The binder covers a surface of a putative alkaline shock protein from Candidatus Arthromitus made up of an exposed strand, the helix beside it and nearby loops.

Target sequence: MLHVKTSSGNVYYSEELIKNIVTLATMECNAVVGLANRNFREDNNNLSSGVKINLTEDKSKLNIHVFVIIKYGIKISIIANDIIHLIKDSIERFLELYINSIVVNVRGIRYEN

Starting minibinder, 72 residues: QSYFEELENFYEMALEFLEDSEAPENVKVSIDLPDNEEANKMADELAELVQKREISDEELEKKFQEIVEVVQ

The two are predicted to dock like this:
Amino acid sequence: MLHVKTSSGNVYYSEELIKNIVTLATMECNAVVGLANRNFREDNNNLSSGVKINLTEDKSKLNIHVFVIIKYGIKISIIANDIIHLIKDSIERFLELYINSIVVNVRGIRYEN
Amino acid sequence: QSYFEELENFYEMALEFLEDSEAPENVKVSIDLPDNEEANKMADELAELVQKREISDEELEKKFQEIVEVVQ
Repeated sequence: MLHVKTSSGNVYYSEELIKNIVTLATMECNAVVGLANRNFREDNNNLSSGVKINLTEDKSKLNIHVFVIIKYGIKISIIANDIIHLIKDSIERFLELYINSIVVNVRGIRYEN
Repeated sequence: QSYFEELENFYEMALEFLEDSEAPENVKVSIDLPDNEEANKMADELAELVQKREISDEELEKKFQEIVEVVQ
């Protein structure tokens, strides 16, 4: 559970909810084949998806890391910008959370779709 | 066998990133090598150099081969 500081007080968000929204937003990108799960066995408490989240030190903003497998033949910059915009729109629209950073980790490229 | 494919994929992603001069700083290319902490550390360091564009294609190939040697 994430405890977020807002101007109105503390708000409590389910990490699973946020990760699901990020996952769905990321998968809206046509160039994304899927999210990578391998990295999560080593590093974090929430190994259900290719998404890691944490708050800034003041707990007011969200840091997001997505781990993706992308299609070959499209510039990484184009794919990453698309993913970032999709995530940002979804989080800000549904949760009224502020985003500090979105990091796109490319973990693989698939030559076929 | 399958980890060699992942290493090759990592190398290709790094080259593509360097060729894409418009890729922003918040994009990373990375690899996870199960049960090889040394290779993962080397790959993380190489990925950071690629992200910051502080490495040439020639240096990338050299450092990549060093990782391959550790993985065998």

The binder's first helix and the loop after it lie along this surface, with binder Asn26, Lys28 and Ser30 pairing with the backbone of target Val104 and Val106. All structures and binding changes described here are computed, and none is confirmed by measurement. Mutations are always in the binder, and the starting sequence is the first running best.

## Design 1

Glu22→Asp, Val27→Glu, Val29→Leu and Pro34→Leu come together. Val27 rests on target Ala80, and the others only graze the target, Val29 at Ile76 and Val106. Applied to the running best, the set is predicted to disfavor binding strongly. No reliable complex emerges. A charge beside target Ala80 may be costly, but the mutations cannot be separated.

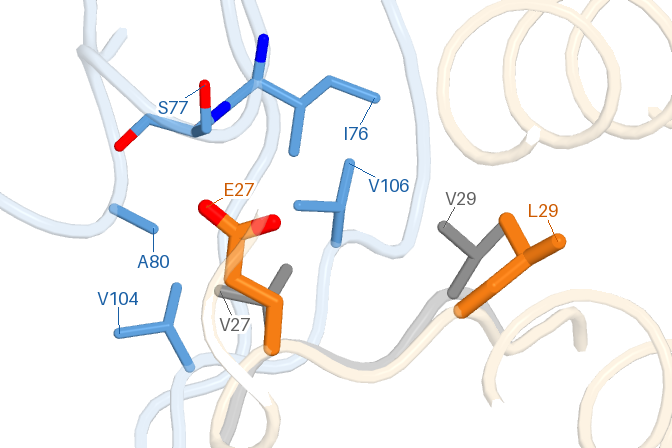
Val27→Glu and Val29→Leu, with old side chains gray, new ones orange, and target Ile76, Ala80 and Val106 blue. These views use one predicted model apiece and draw its polar contacts as dashes; only those that persist from model to model count as bonds in the text.

## Design 2

This design combines Glu12→Lys, Pro24→Met, Val29→Arg and Asp32→Asn. Pro24 meets target Ser77, Asp32 meets target Arg38 and Asn39, and Glu12 has no steady partner. For this variant, predicted binding deteriorates sharply. The binder cannot be placed with confidence, possibly because arginine suits the nonpolar surroundings of position 29 poorly.

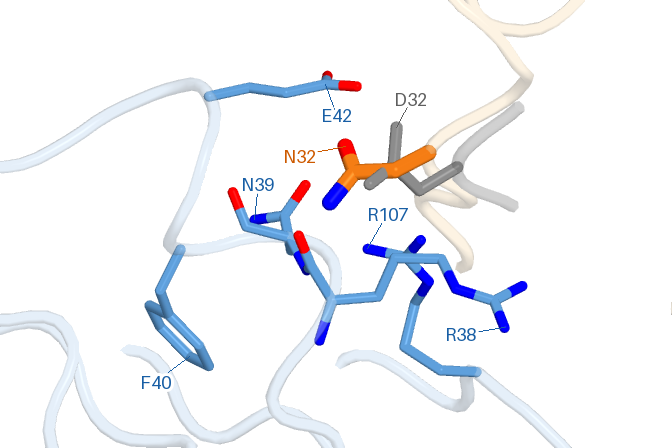
Asp32→Asn, laid onto the earlier pose, with target Arg38, Asn39 and Arg107.

## Design 3

Glu12→Lys, Glu22→Pro, Val29→Ala and Pro34→Thr replace residues with little or no target contact. If the binder takes them on, its engagement is expected to be severely impaired. Again the placement is uncertain. Each design so far replaces Val29, hinting that it supports the loop's shape, though it never changes alone.

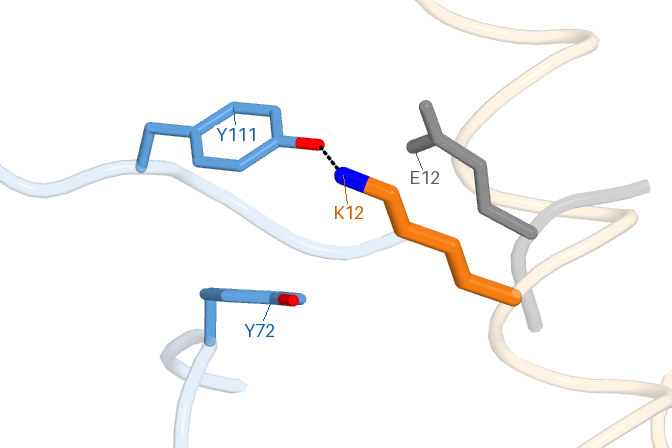
Glu12→Lys with target Tyr72 and Tyr111.

## Design 4

The mutations are Met13→Val, Glu22→Asp, Ser30→Thr and Ile31→Val. Met13 spans target Val106 to Ile109, Ser30 hydrogen-bonds to target Val106 and Arg107, and the other two make glancing contacts. The predicted effect on binding, judged against the running best, is an improvement, and all four are carried forward.

Val13 keeps target Val106, Gly108 and Ile109, Asp22 forms a salt bridge with target Lys75, Thr30 bonds instead to target Asn105, and Val31 has no steady partner. Binder Glu6 gains target Phe40, while Val27 leaves target Ala80. Compact packing and the new charge pair may both contribute.

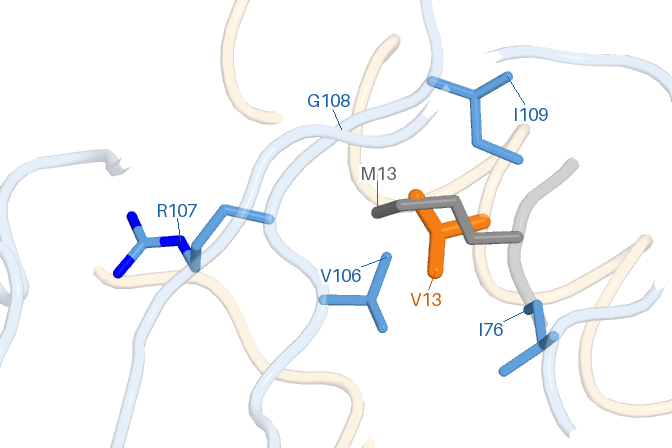
Met13→Val with target Ile76 and Val106 to Ile109.

## Design 5

Val13→Ala, Glu16→Leu, Asn26→Asp and Asp35→Pro are combined. Near Val13, Glu16 lies against target Tyr72, Ile76 and Ile109; Asn26 bonds to the backbone of target Ile102 and Val104, and Asp35 is free. Modelled binding is far down against the running best.

Ala13 retains only target Ile109, and Asp26 loses the bond to target Ile102, while Leu16 keeps the same neighbors and Pro35 has none. Alanine is probably too small, and aspartate lacks asparagine's hydrogen-bond donor, so either could be responsible.

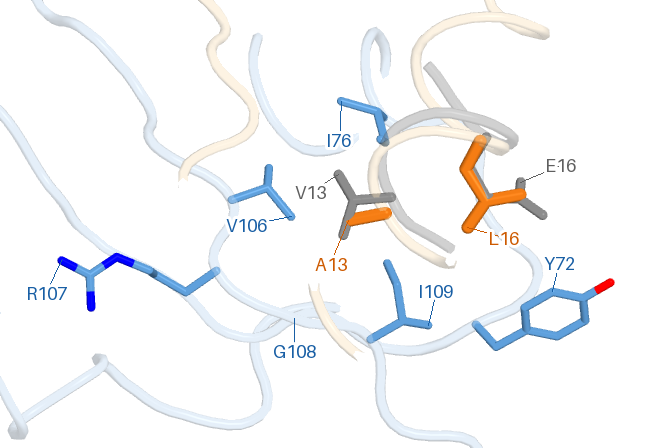
Val13→Ala and Glu16→Leu with target Tyr72, Ile76, Val106 and Ile109.

## Design 6

Glu6→Gln, Glu16→Ala, Asn26→Tyr and Pro34→Ser revisit positions 16 and 26 and alter two residues next to target Phe40. Applied to the running best, they are predicted to disfavor binding. Gln6 keeps its partner, Ala16 retains only target Ile76, and Ser34 grazes target Arg41. Tyr26 reaches target Ile84 but gives up the Ile102 bond, a loss shared with Design 5 and a plausible cause.

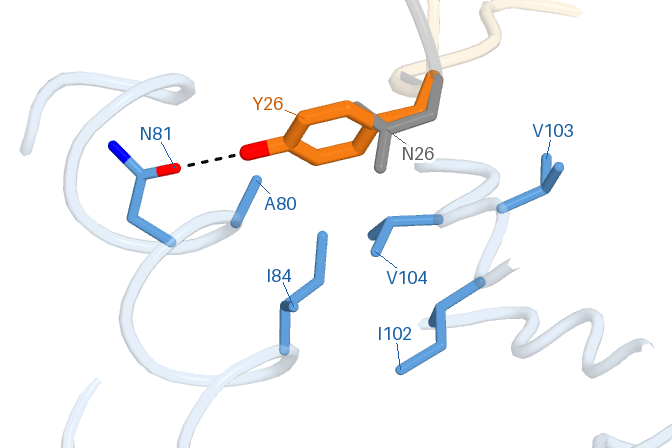
Asn26→Tyr with target Ile84, Ile102 and Val104.

## Design 7

This design carries Glu6→Lys, Asn9→Phe, Asp22→Glu and Lys28→Phe. The old residues contact target Phe40, Gly108, Lys75 and the Val103 to Val106 stretch, respectively. For this variant, computed binding deteriorates greatly. There is no dependable complex to inspect, although a bulky ring at position 9 might crowd the target strand.

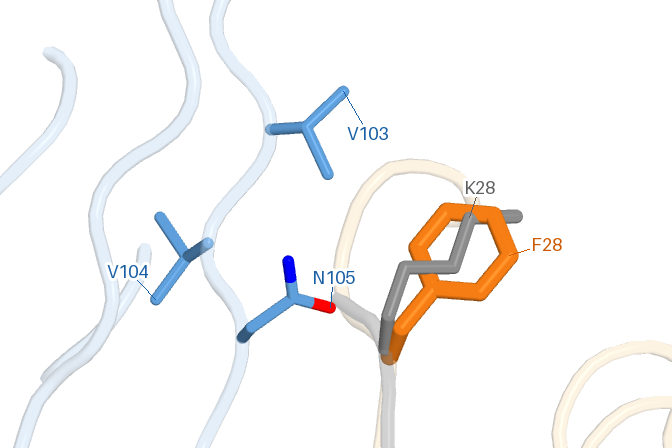
Lys28→Phe with target Val103, Val104 and Asn105.

## Design 8

Val13→Met restores the original residue facing target Val106, Gly108 and Ile109, and Gln51→Arg changes a site outside the interface. With both, engagement is expected to be impaired. Met13 regains target Arg107 and some other starting contacts return, but binder Glu16 loses target Ile76 and Ile109, and Glu6 loses target Phe40. Since Arg51 makes no steady contact, the likelier cause is the longer methionine shifting the first helix.

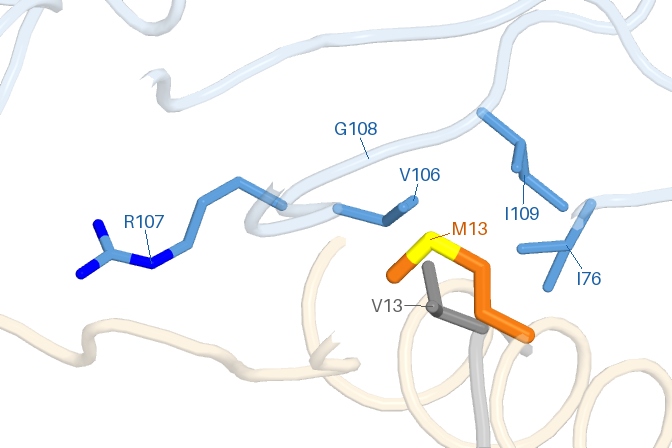
Val13→Met with target Ile76 and Val106 to Ile109.

## Design 9

Ala23→Val alters a loop residue that only brushes target Ser77. The predicted effect on binding is an improvement, and the mutation is kept. Val23 sits against both Ile76 and Ser77 of the target helix, where its extra methyl groups probably fill space that alanine leaves open.

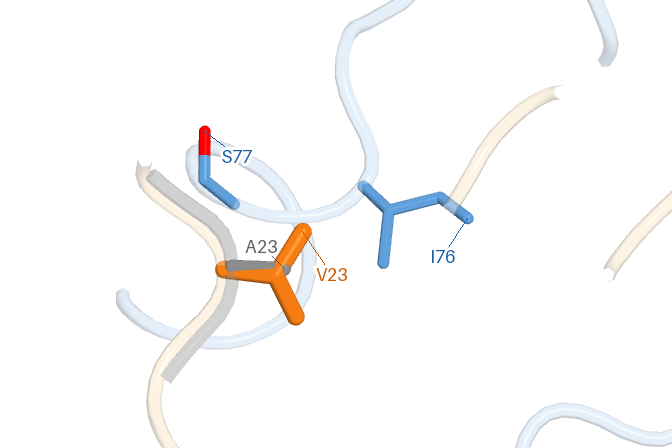
Ala23→Val with target Ile76 and Ser77.

## Design 10

Lys63→Arg falls in the third helix, where lysine has no steady target contact. Modelled binding is essentially flat, and the running best stands. Arginine keeps the charge and also stays off the target, which likely explains the indifference.

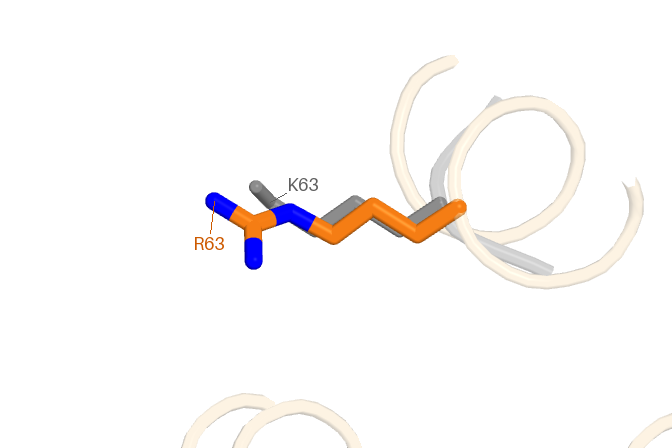
Lys63→Arg, with no target residue close enough to draw.

## Design 11

Gln1→Trp and Glu5→Asp replace residues that lightly touch target Arg41 and Arg110, respectively. Applied to the running best, the pair is predicted to disfavor binding. Trp1 leans on target Arg41, and Asp5 has no steady partner. Target Arg107 trades a salt bridge with binder Asp32 for one with Glu6, an exchange that may outweigh the added packing.

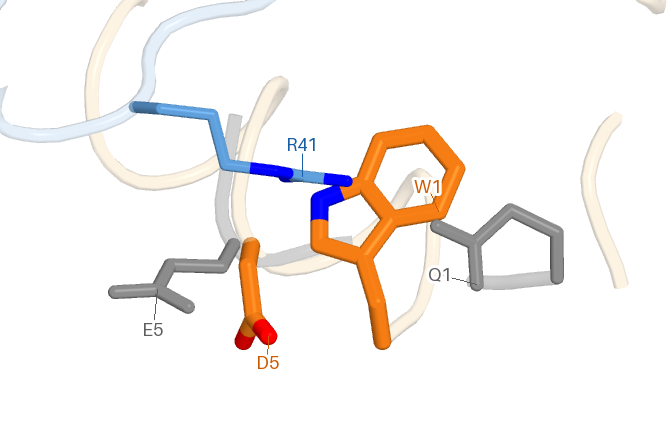
Gln1→Trp and Glu5→Asp with target Arg41, the old binder laid onto the new pose.

## Design 12

Asp22→Glu and Asp32→Glu lengthen the acids paired with target Lys75 and Arg107, respectively. For this variant, predicted binding improves, and it becomes the running best. Both salt bridges persist, so the contacts alone do not explain the gain. A longer side chain may reach its partner with less strain.

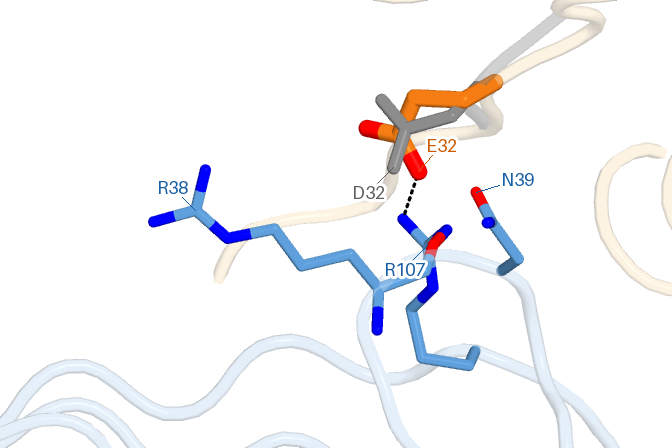
Asp32→Glu with target Arg38, Asn39 and Arg107.

## Design 13

Glu32→Asp alone shortens the partner of target Arg107. If the binder takes it on, engagement is expected to be impaired. Asp32 turns to target Asn39, Phe40 and Arg41, forming hydrogen bonds and a salt bridge with Arg41, and binder Val31, Pro34 and Asn40 also engage that loop. These added contacts apparently do not make up for leaving Arg107. The reversal supports a role for Glu32 in the preceding gain.

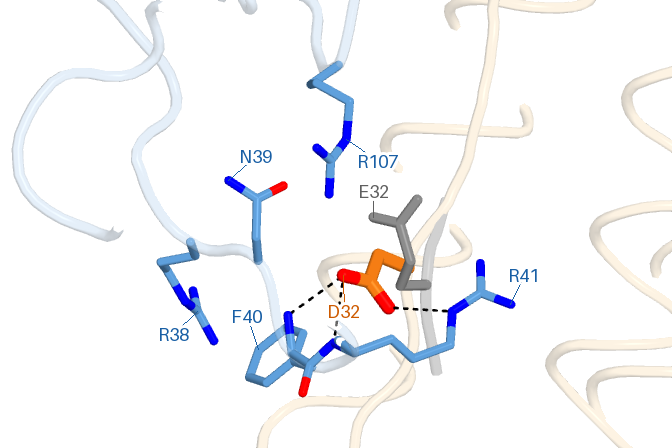
Glu32→Asp with target Arg38 to Arg41 and Arg107.

## Design 14

Phe4→Leu changes a first-helix residue with no steady target partner. The computed effect on binding is about neutral, and Phe4 stays. Leucine likewise makes no lasting contact and presumably serves as an adequate hydrophobic substitute.

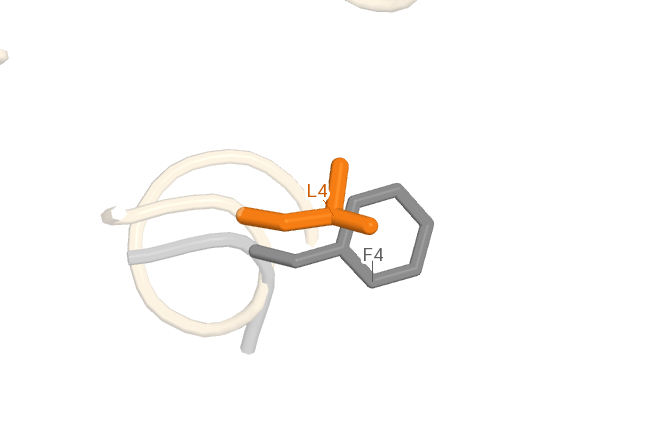
Phe4→Leu, with no target residue close enough to draw.

## Design 15

Asn9→Ile replaces a first-helix residue lying against target Phe40 and Gly108. Predicted binding is far down against the running best. Ile9 has the same neighbors, so the contacts leave the drop unexplained. A branched nonpolar side chain may fit poorly near the target backbone, consistent with Design 7, which includes phenylalanine here.

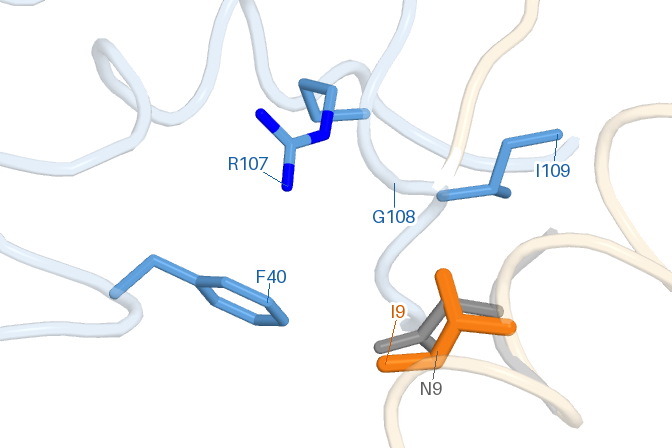
Asn9→Ile with target Phe40 and Arg107 to Ile109.

## Design 16

Glu16→Ala and Glu22→Asp shorten residues that contact target Ile76 and Ile109, and target Lys75, respectively. Applied to the running best, the pair is predicted to be roughly binding-neutral and is not adopted. Ala16 keeps target Ile76, and Asp22 keeps the salt bridge. Unless their effects cancel, both positions tolerate these changes, which suggests that the loss in Design 6 arises from its other mutations.

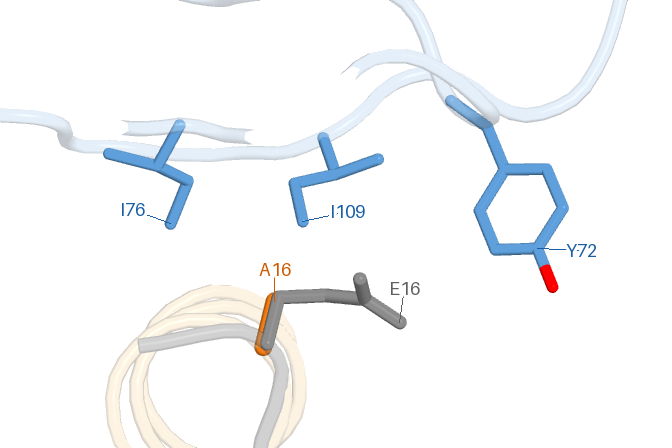
Glu16→Ala with target Tyr72, Ile76 and Ile109.

## What the target favors

Design 12 is the best overall, with predicted binding far better than that of the start. It carries Met13→Val, Ala23→Val, Ser30→Thr, Ile31→Val and Asp32→Glu, with position 22 back at glutamate.

Final sequence: QSYFEELENFYEVALEFLEDSEVPENVKVTVELPDNEEANKMADELAELVQKREISDEELEKKFQEIVEVVQ

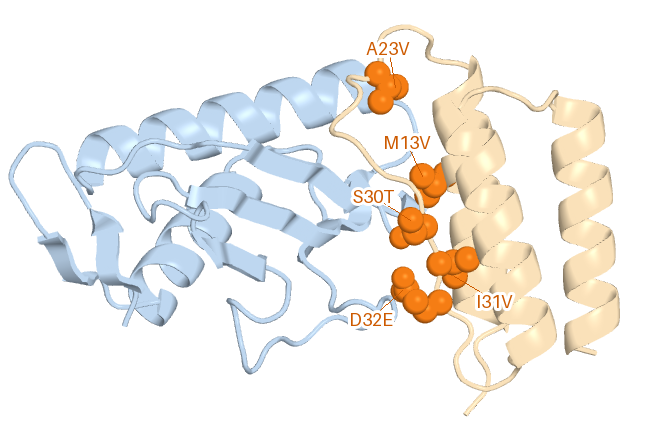
The final complex, with the target pale blue, the binder pale orange and side chains that differ from the start as orange spheres.

The predictions favor a binder that follows the target's exposed strand. In the confidently modelled final complex, binder Asn26 and Lys28 pair with the backbone of target Val104 and Val106, Asn26 also bonds to target Ile102, and Thr30 bonds to target Asn105 and Arg107. Compact hydrophobic side chains suit the adjoining patches, with Val13 against target Val106, Gly108 and Ile109, and Val23 against target Ile76 and Ser77. Acids hold the edges: Asp20 hydrogen-bonds to the start of the target helix, either acid at position 22 pairs with target Lys75, and glutamate is preferred at position 32 for target Arg107.

The predictions argue most directly against isoleucine in place of Asn9 and against shortening Glu32. With less certainty, because the mutations come in groups, they also discourage alanine or methionine at position 13 and replacement of Asn26 or Val29. They favor side chains sized to their site, and added contacts with the target's Arg41 loop do not by themselves bring better predicted binding.